Side-chain requirements for a nanobody against a YdhG-like domain-containing protein

The site examined on this bacterial YdhG-like domain-containing protein posed a problem of mixed chemistry. Aromatic and aliphatic side chains lay among charged groups and loop backbone, so a binder had to cover nonpolar surface without depriving nearby polar atoms of hydrogen-bond partners. All structures and binding effects described here were model predictions, and experiments might show otherwise.

Target sequence: MKSREDYGDSAEQWFAALEEPLASLAAELRTLIQKAAPTASECIKWGVPVYEQSGPICSLRTAKNYIALQFHLSGTQLDDPDGLLEGSGKNMRHVKIHVSKEVKKRQFTGWIKQAAKANQQQD

Starting nanobody sequence: EVQLVESGGGLVQPGRSLTLSCAASGFISGFNRVGWYRQAPGKQRELVAAIGDVQIIYADSVKGRFTISRDNAKNSIYLQMNSLRPEDTALYYCAAVSFEEEKYYWGQGTQVTVSS

A model of the two together, with the target as the first chain:
Amino acid sequence: MKSREDYGDSAEQWFAALEEPLASLAAELRTLIQKAAPTASECIKWGVPVYEQSGPICSLRTAKNYIALQFHLSGTQLDDPDGLLEGSGKNMRHVKIHVSKEVKKRQFTGWIKQAAKANQQQD
Amino acid sequence: EVQLVESGGGLVQPGRSLTLSCAASGFISGFNRVGWYRQAPGKQRELVAAIGDVQIIYADSVKGRFTISRDNAKNSIYLQMNSLRPEDTALYYCAAVSFEEEKYYWGQGTQVTVSS
Repeated sequence: MKSREDYGDSAEQWFAALEEPLASLAAELRTLIQKAAPTASECIKWGVPVYEQSGPICSLRTAKNYIALQFHLSGTQLDDPDGLLEGSGKNMRHVKIHVSKEVKKRQFTGWIKQAAKANQQQD
Repeated sequence: EVQLVESGGGLVQPGRSLTLSCAASGFISGFNRVGWYRQAPGKQRELVAAIGDVQIIYADSVKGRFTISRDNAKNSIYLQMNSLRPEDTALYYCAAVSFEEEKYYWGQGTQVTVSS
């Protein structure tokens, strides 16, 4: 994944195009990710904002009534004692967030840092 | 397994219109994102337009001129390109993503050339 050929531009339009209640929820998650991984890049890849530091850390995907926080390479390795992560893929797991009260700041920050650390150890 | 085949490209004069079509060989209704990308010679591939569940994104350079749509019953994705400019000249690719399957599909591309 060294090529940038499939990367889009800035994620600003993606966030700006959302309607409430998803717009505020997405902005909250964006802030949480940026605080948890302050050196990660943010860009559109495959039509969603992807956060990368030595590889993909996470991304945000919208659905009709939730936003999924997605962990691409290390999703099966994250500490998930409460069983919040979903998915049946080889590596990828996600959590669905419907409202702000479902944003588990400590847990999500931990996952983002674990994913970023895993990328650095593989690099 | 999904194959994407683009059609509808060609040579047109500035100001004219084209409709690109992308036919999928499998069901795309479960895909999280479908879209169109383009690559001009010597440039990086760039997003043109993408459809998700709740929003459509356009590149600033095509906003107001291009319209993306999808027809899940026909397993097809479309790009209506109006008021074409020479700067729109590129190879246009259809793309579809299933994040759950970790699968990323591209078509082979269809050439659009806008020249006087």

Residues were numbered sequentially along each chain, not by an antibody scheme. Each variant was made from the incumbent, the best design up to that point, and compared with it.

The first variant carried tryptophan in place of Val54, in the binding loop CDR2, and tyrosine in place of Val97, in CDR3. Val54 had rested against target Leu22, Thr62, Ala63 and Lys64, and Val97 against target Trp46. In this mutant, predicted binding was greatly diminished. The model found no reliable placement for it. Crowding by the much larger rings was a plausible cause, although neither mutation could be blamed individually.

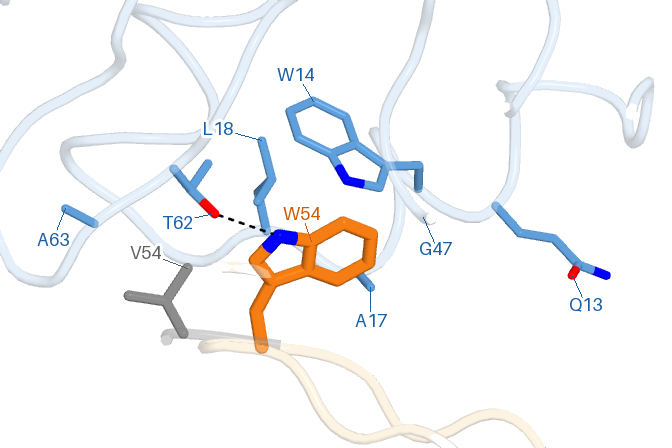
Tryptophan in place of binder Val54, with the old side chain in gray, the new one in orange and target residues, including Trp14, Leu18, Thr62 and Ala63, in blue. In every panel, a dashed line is a polar contact in that particular model; a bond that most other predictions lack is treated as absent in the text.

The next variant had tryptophan in place of both Glu102 and Tyr104 in CDR3. Glu102 had hydrogen-bonded to the backbone of target Lys90, Asn91 and Met92 and leaned on Met92, while Tyr104 had touched target Trp46. The variant was predicted to lose affinity. Its binding geometry was uncertain, and the loss could have reflected the missing glutamate hydrogen bonds, the added bulk, or both.

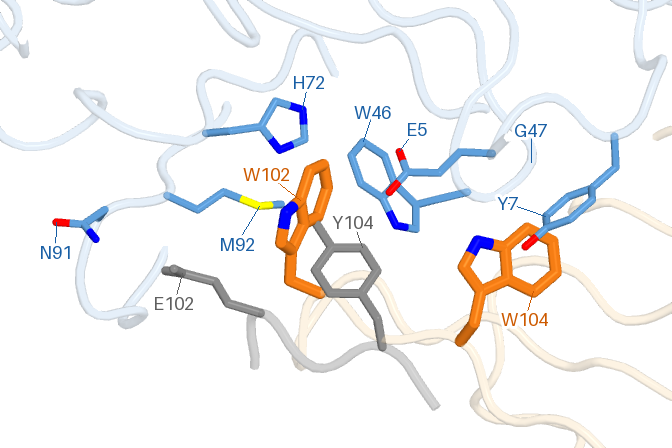
Tryptophan in place of binder Glu102 and Tyr104, shown with target Tyr7, Trp46, His72, Asn91 and Met92.

Leucine in place of Tyr104 exchanged the ring lying against target Trp46 for an aliphatic side chain. Once it was introduced, the nanobody became a weaker binder in the prediction. No dependable complex emerged, but the result suggested that hydrophobic character alone was not enough at this position.

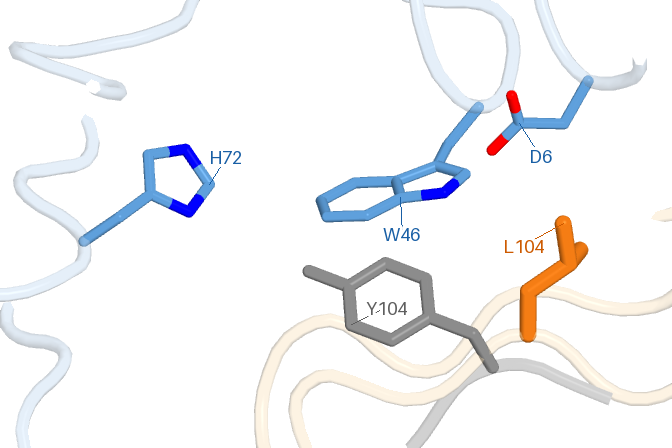
Leucine in place of binder Tyr104, shown with target Asp6, Trp46 and His72.

Aspartate in place of Gln55 altered a CDR2 residue that had contacted target Trp14 and Leu18 and hydrogen-bonded to target Thr62. With this mutation, modelled binding got far worse. New contacts could not be assigned. Aspartate is shorter than glutamine and lacks its hydrogen-bond donor, and its charge was probably costly to bury beside nonpolar residues.

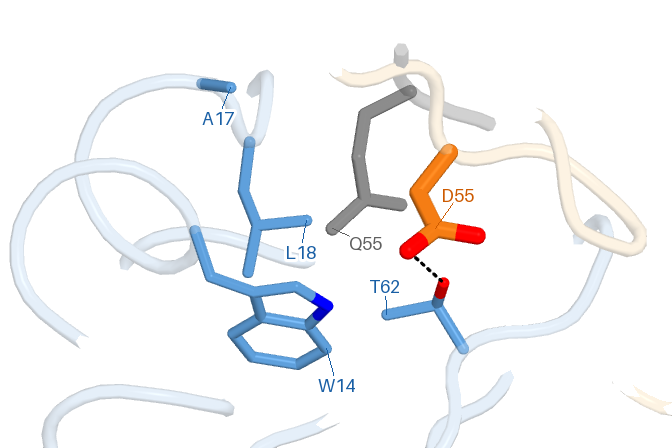
Aspartate in place of binder Gln55, shown with target Trp14, Ala17, Leu18 and Thr62.

Serine in place of Phe99 removed a CDR3 ring that had sat among target Trp46, Val48, Arg61, Gln70, His72 and Met92. The prediction marked this as a heavy loss for binding. The variant could not be placed with confidence, and a small polar side chain presumably left much of that surface uncovered.

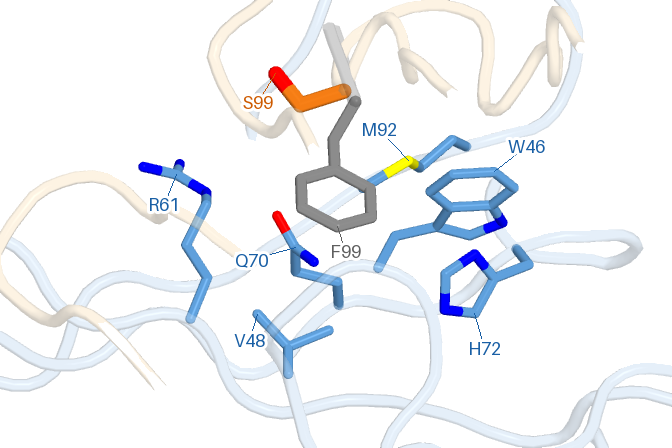
Serine in place of binder Phe99, shown with target Trp46, Val48, Arg61, Gln70, His72 and Met92.

Glycine in place of Ile56 removed a CDR2 side chain that had only grazed target Ala17. Computed binding of the mutant was sharply diminished. Its position on the target was unresolved, and so slight a contact did not explain the loss. Glycine may have loosened the segment that presented the neighbouring binder residues Gln55 and Ile57.

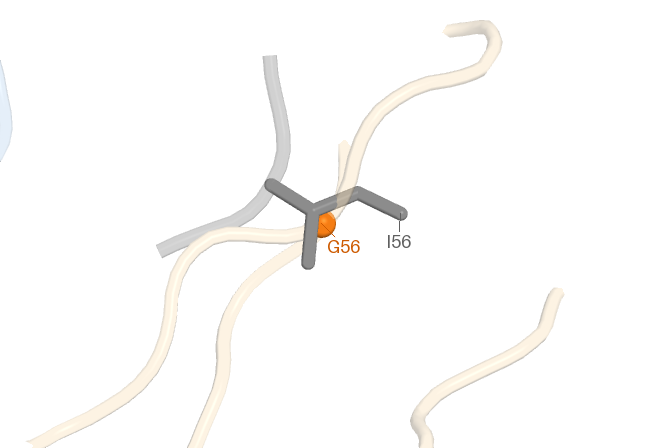
Glycine in place of binder Ile56, with the variant laid onto the earlier design's pose and no target residue close enough to be drawn.

Serine in place of Glu102 shortened the side chain that had reached the backbone of target Lys90, Asn91 and Met92. This variant was expected to lose a great deal of affinity. The model gave no trustworthy arrangement for it. Serine was probably too short to keep those hydrogen bonds or to find substitutes.

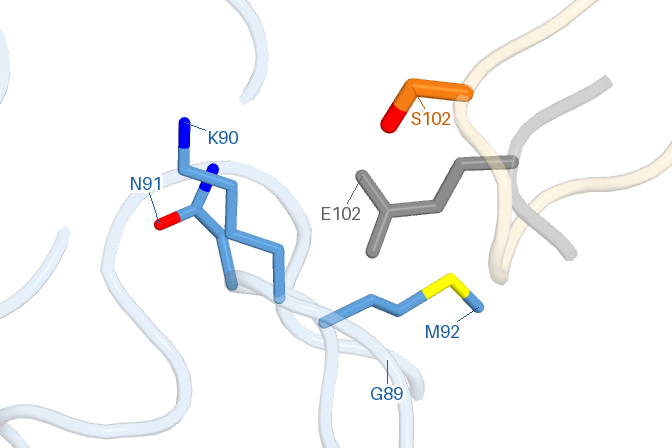
Serine in place of binder Glu102, shown with target Gly89, Lys90, Asn91 and Met92.

Valine in place of Tyr104 again changed the residue that had lain against target Trp46. Once it was introduced, the nanobody became a tighter predicted binder, and this variant replaced the starting design as the incumbent. Val104 only brushed Trp46, and binder Trp106 lost its contact with that residue. Elsewhere, hydrogen bonds appeared from binder Arg33 to target Thr62 and from binder Glu100 to target Ser88. Because leucine had not helped, the gain may have come from valine's compact, β-branched shape letting CDR3 settle differently.

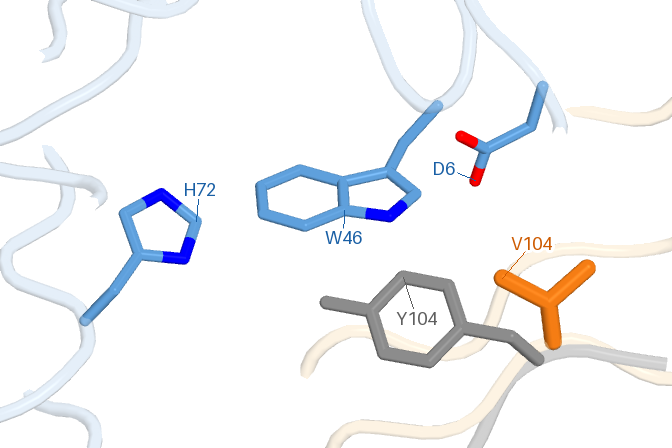
Valine in place of binder Tyr104, shown with target Asp6, Trp46 and His72.

Asparagine in place of Ile57 changed a CDR2 residue that, in the new incumbent, had touched target Gln13, Trp14 and Ile44. Here, predicted binding got much worse. No clear binding mode was obtained. Since the two side chains are similar in size, the likely cause was a polar amide facing a largely hydrophobic patch.

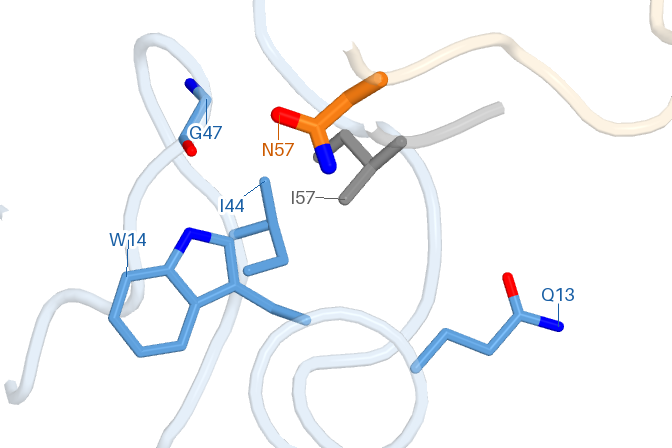
Asparagine in place of binder Ile57, shown with target Gln13, Trp14, Ile44 and Gly47.

Glutamate in place of Asn32, in CDR1, was combined with glycine in place of Gln55. Asn32 had rested on target Arg61. Gln55 had contacted target Trp14, Ala17 and Leu18, with hydrogen bonds to the Trp14 backbone and to target Thr62. The pair amounted to a large setback for computed binding. The complex was too uncertain to show whether the glutamate paired with Arg61. Losing the glutamine's contacts could have accounted for the result, but the mutations were not separated.

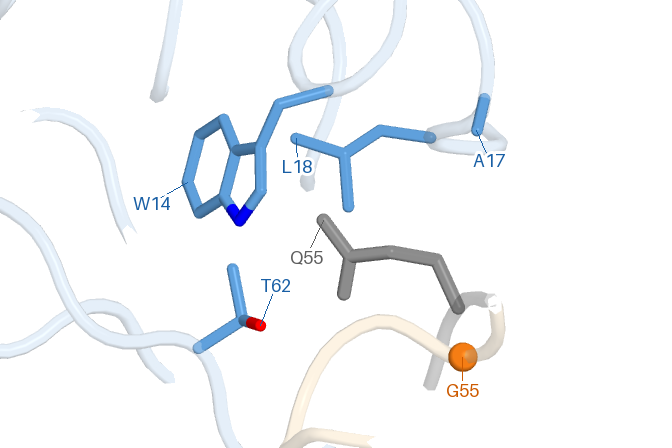
Glycine in place of binder Gln55, laid onto the earlier design's pose and shown with target Trp14, Ala17, Leu18 and Thr62.

Serine in place of Phe99 then recurred, this time alongside Val104. The ring had still been in contact with target Trp46, Val48, Arg61, Gln70, His72 and Met92. Predicted binding of the mutant was again greatly diminished, and no reliable complex was produced. Val104 apparently did not compensate for what serine left uncovered.

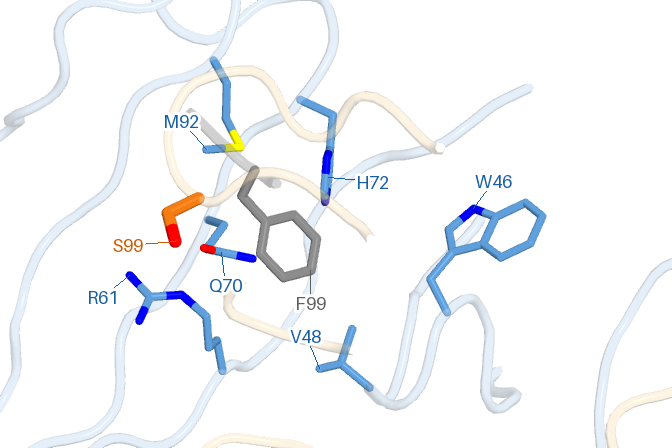
Serine in place of binder Phe99, shown with target residues including Trp46, Val48, Arg61 and Met92.

Leucine in place of Val97 lengthened a side chain that had abutted target Trp46. The variant was predicted to lose much of its affinity. Its contacts could not be established. The result was consistent with the earlier variant containing Tyr97, and suggested that there was little spare room beside the target's indole ring.

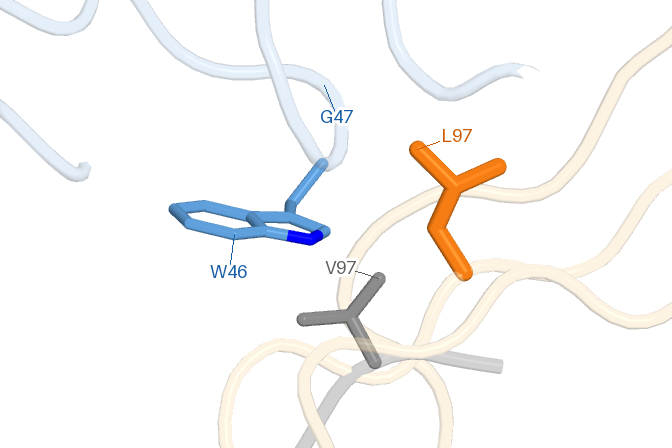
Leucine in place of binder Val97, shown with target Trp46 and Gly47.

Arginine in place of Glu102 reversed a charge in CDR3. The glutamate had hydrogen-bonded to the target backbone from Lys90 to Met92 and to the Asn91 side chain, while resting against Asn91 and Met92. With arginine introduced, the nanobody became a tighter binder in the model, and the incumbent now carried Arg102 and Val104.

The nanobody shifted on the target. Arg102 lay against target Trp46, hydrogen-bonded to it through its own backbone, and also hydrogen-bonded to target His72. Binder Arg33 gave up target Val48 and Thr62 and formed a salt bridge with target Asp9, while binder Asn32 left target Arg61. Framework Tyr37 met target Tyr7 and hydrogen-bonded to Asp9. Arginine's long chain and flat guanidinium group suit aromatic neighbours, which may explain why it could replace glutamate where serine had not, although the gain probably reflected the whole rearrangement.

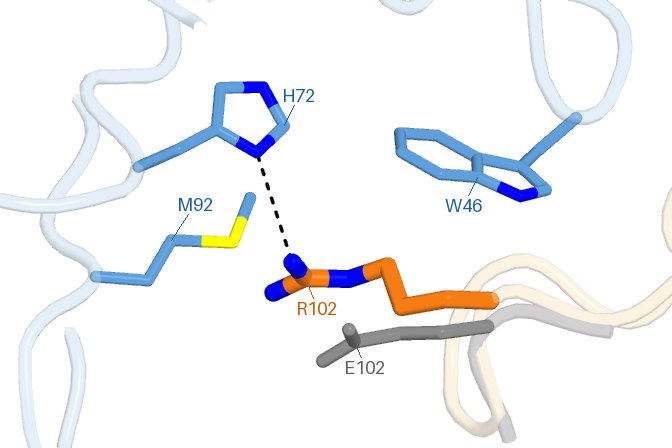
Arginine in place of binder Glu102, with the old binder laid onto the new pose and shown with target Trp46, His72 and Met92.

Phenylalanine in place of Ile57 was paired with asparagine in place of Phe99. In the shifted complex, Ile57 had touched target Trp14, and Phe99 had retained its earlier neighbours. For this pair, predicted binding got worse. Phe57 contacted target Gln13, Trp14 and Ala17. Asn99 kept target Val48 and Arg61 and hydrogen-bonded to Gln70, but no longer reached Trp46, His72 or Met92. Binder Asp53 gained contact with target Thr62, whereas framework Tyr37 lost target Asp9 and framework Leu47 lost a backbone hydrogen bond to target Gly8. These losses may have outweighed the additions, though the share of each mutation was unknown.

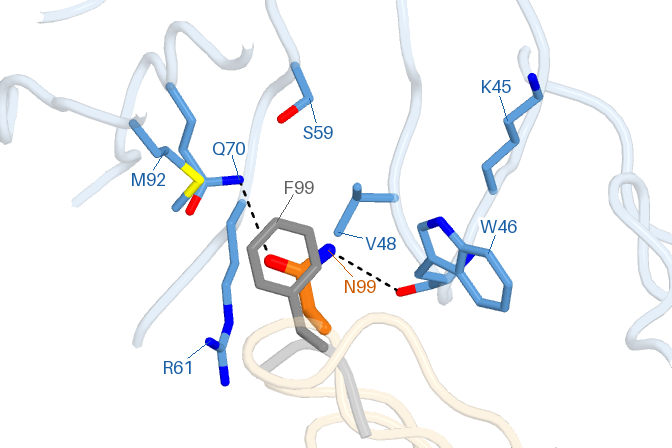
Asparagine in place of binder Phe99, shown with target residues including Trp46, Val48, Arg61, Gln70 and Met92.

Alanine in place of Val97 was combined with threonine in place of Phe99. Both old residues had touched target Trp46, and Phe99 had also reached Val48, Arg61, Gln70, His72 and Met92. The prediction made this pair a winner for binding, and both mutations joined the incumbent.

Ala97 stayed against Trp46, and Thr99 contacted Trp46 and Val48. Binder Asn32 gained a hydrogen bond to the Trp46 backbone and returned to target Arg61. Framework Leu47 moved its backbone hydrogen bond from target Gly8 to Tyr7, and binder Arg102 lost its hydrogen bond to target His72. The smaller side chains may have allowed a closer fit around Trp46, with threonine's methyl group offering nonpolar contact that serine lacked. Neither mutation was tested alone, however, and serine had been tried only before the shift.

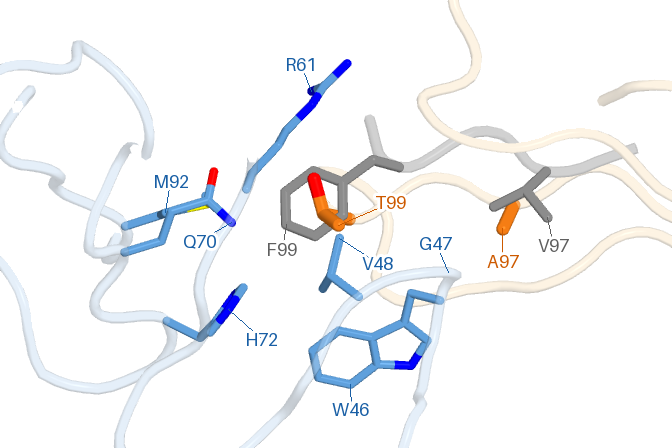
Threonine in place of binder Phe99 and alanine in place of binder Val97, shown with target residues including Trp46, Val48, Arg61 and His72.

Aspartate in place of Ser98 added a charge at a CDR3 position that had made only marginal contact with target Trp46. Modelled binding of this mutant was severely diminished, and the incumbent was retained. The variant had no well-defined placement, and the old contact did not explain the effect. A partly buried carboxylate or a change in loop shape could have been responsible.

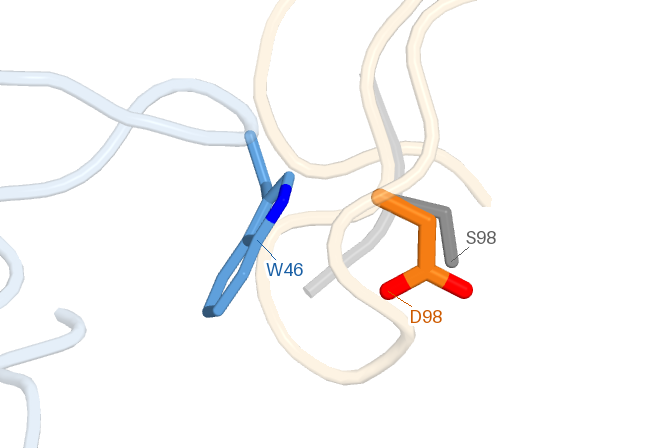
Aspartate in place of binder Ser98, laid onto the earlier design's pose and shown with target Trp46.

The best design overall carried Ala97, Thr99, Arg102 and Val104, all in CDR3. It ranked far above the starting nanobody in predicted binding, and its interface was modelled with moderate confidence.

Final sequence: EVQLVESGGGLVQPGRSLTLSCAASGFISGFNRVGWYRQAPGKQRELVAAIGDVQIIYADSVKGRFTISRDNAKNSIYLQMNSLRPEDTALYYCAAASTEERKVYWGQGTQVTVSS

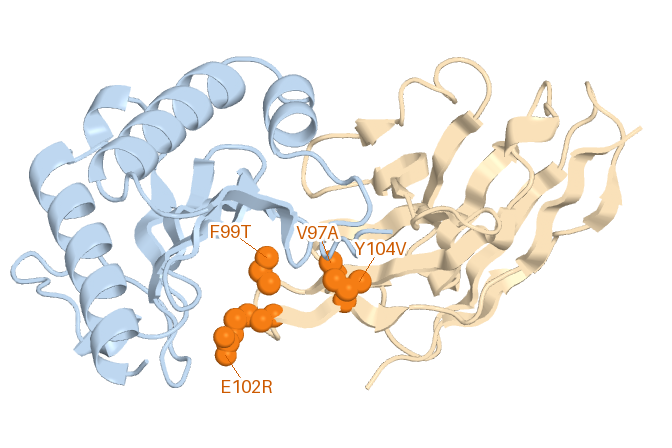
The whole final complex, with the target in pale blue, the binder in pale orange and the side chains that differ from the start as orange spheres.

Taken together, the predictions favored a binder that fitted around target Trp46 without crowding it. Compact side chains served at binder positions 97 and 99, as the alanine and threonine pair, with arginine at 102 lying against target Trp46 and His72. Position 104 did better with valine than with tyrosine or leucine, despite making little direct contact. In CDR2, the predictions favored keeping glutamine at 55, to hydrogen-bond to the backbone of target Trp14, and hydrophobic residues at 54 and 57, against target Thr62 and Ala63 and against Gln13 and Trp14, respectively. The modelled interface also included the hydrogen bond from binder Asn32 to the Trp46 backbone, salt bridges from binder Arg33 to target Asp9 and from binder Asp53 to target Arg61, and framework contacts around target Tyr7, none of which was tested in isolation. The single changes to avoid, on the designs where they were modelled, were aspartate at binder position 55 or 98, glycine at 56, asparagine at 57, leucine at 97 or 104, and serine at 99 or 102.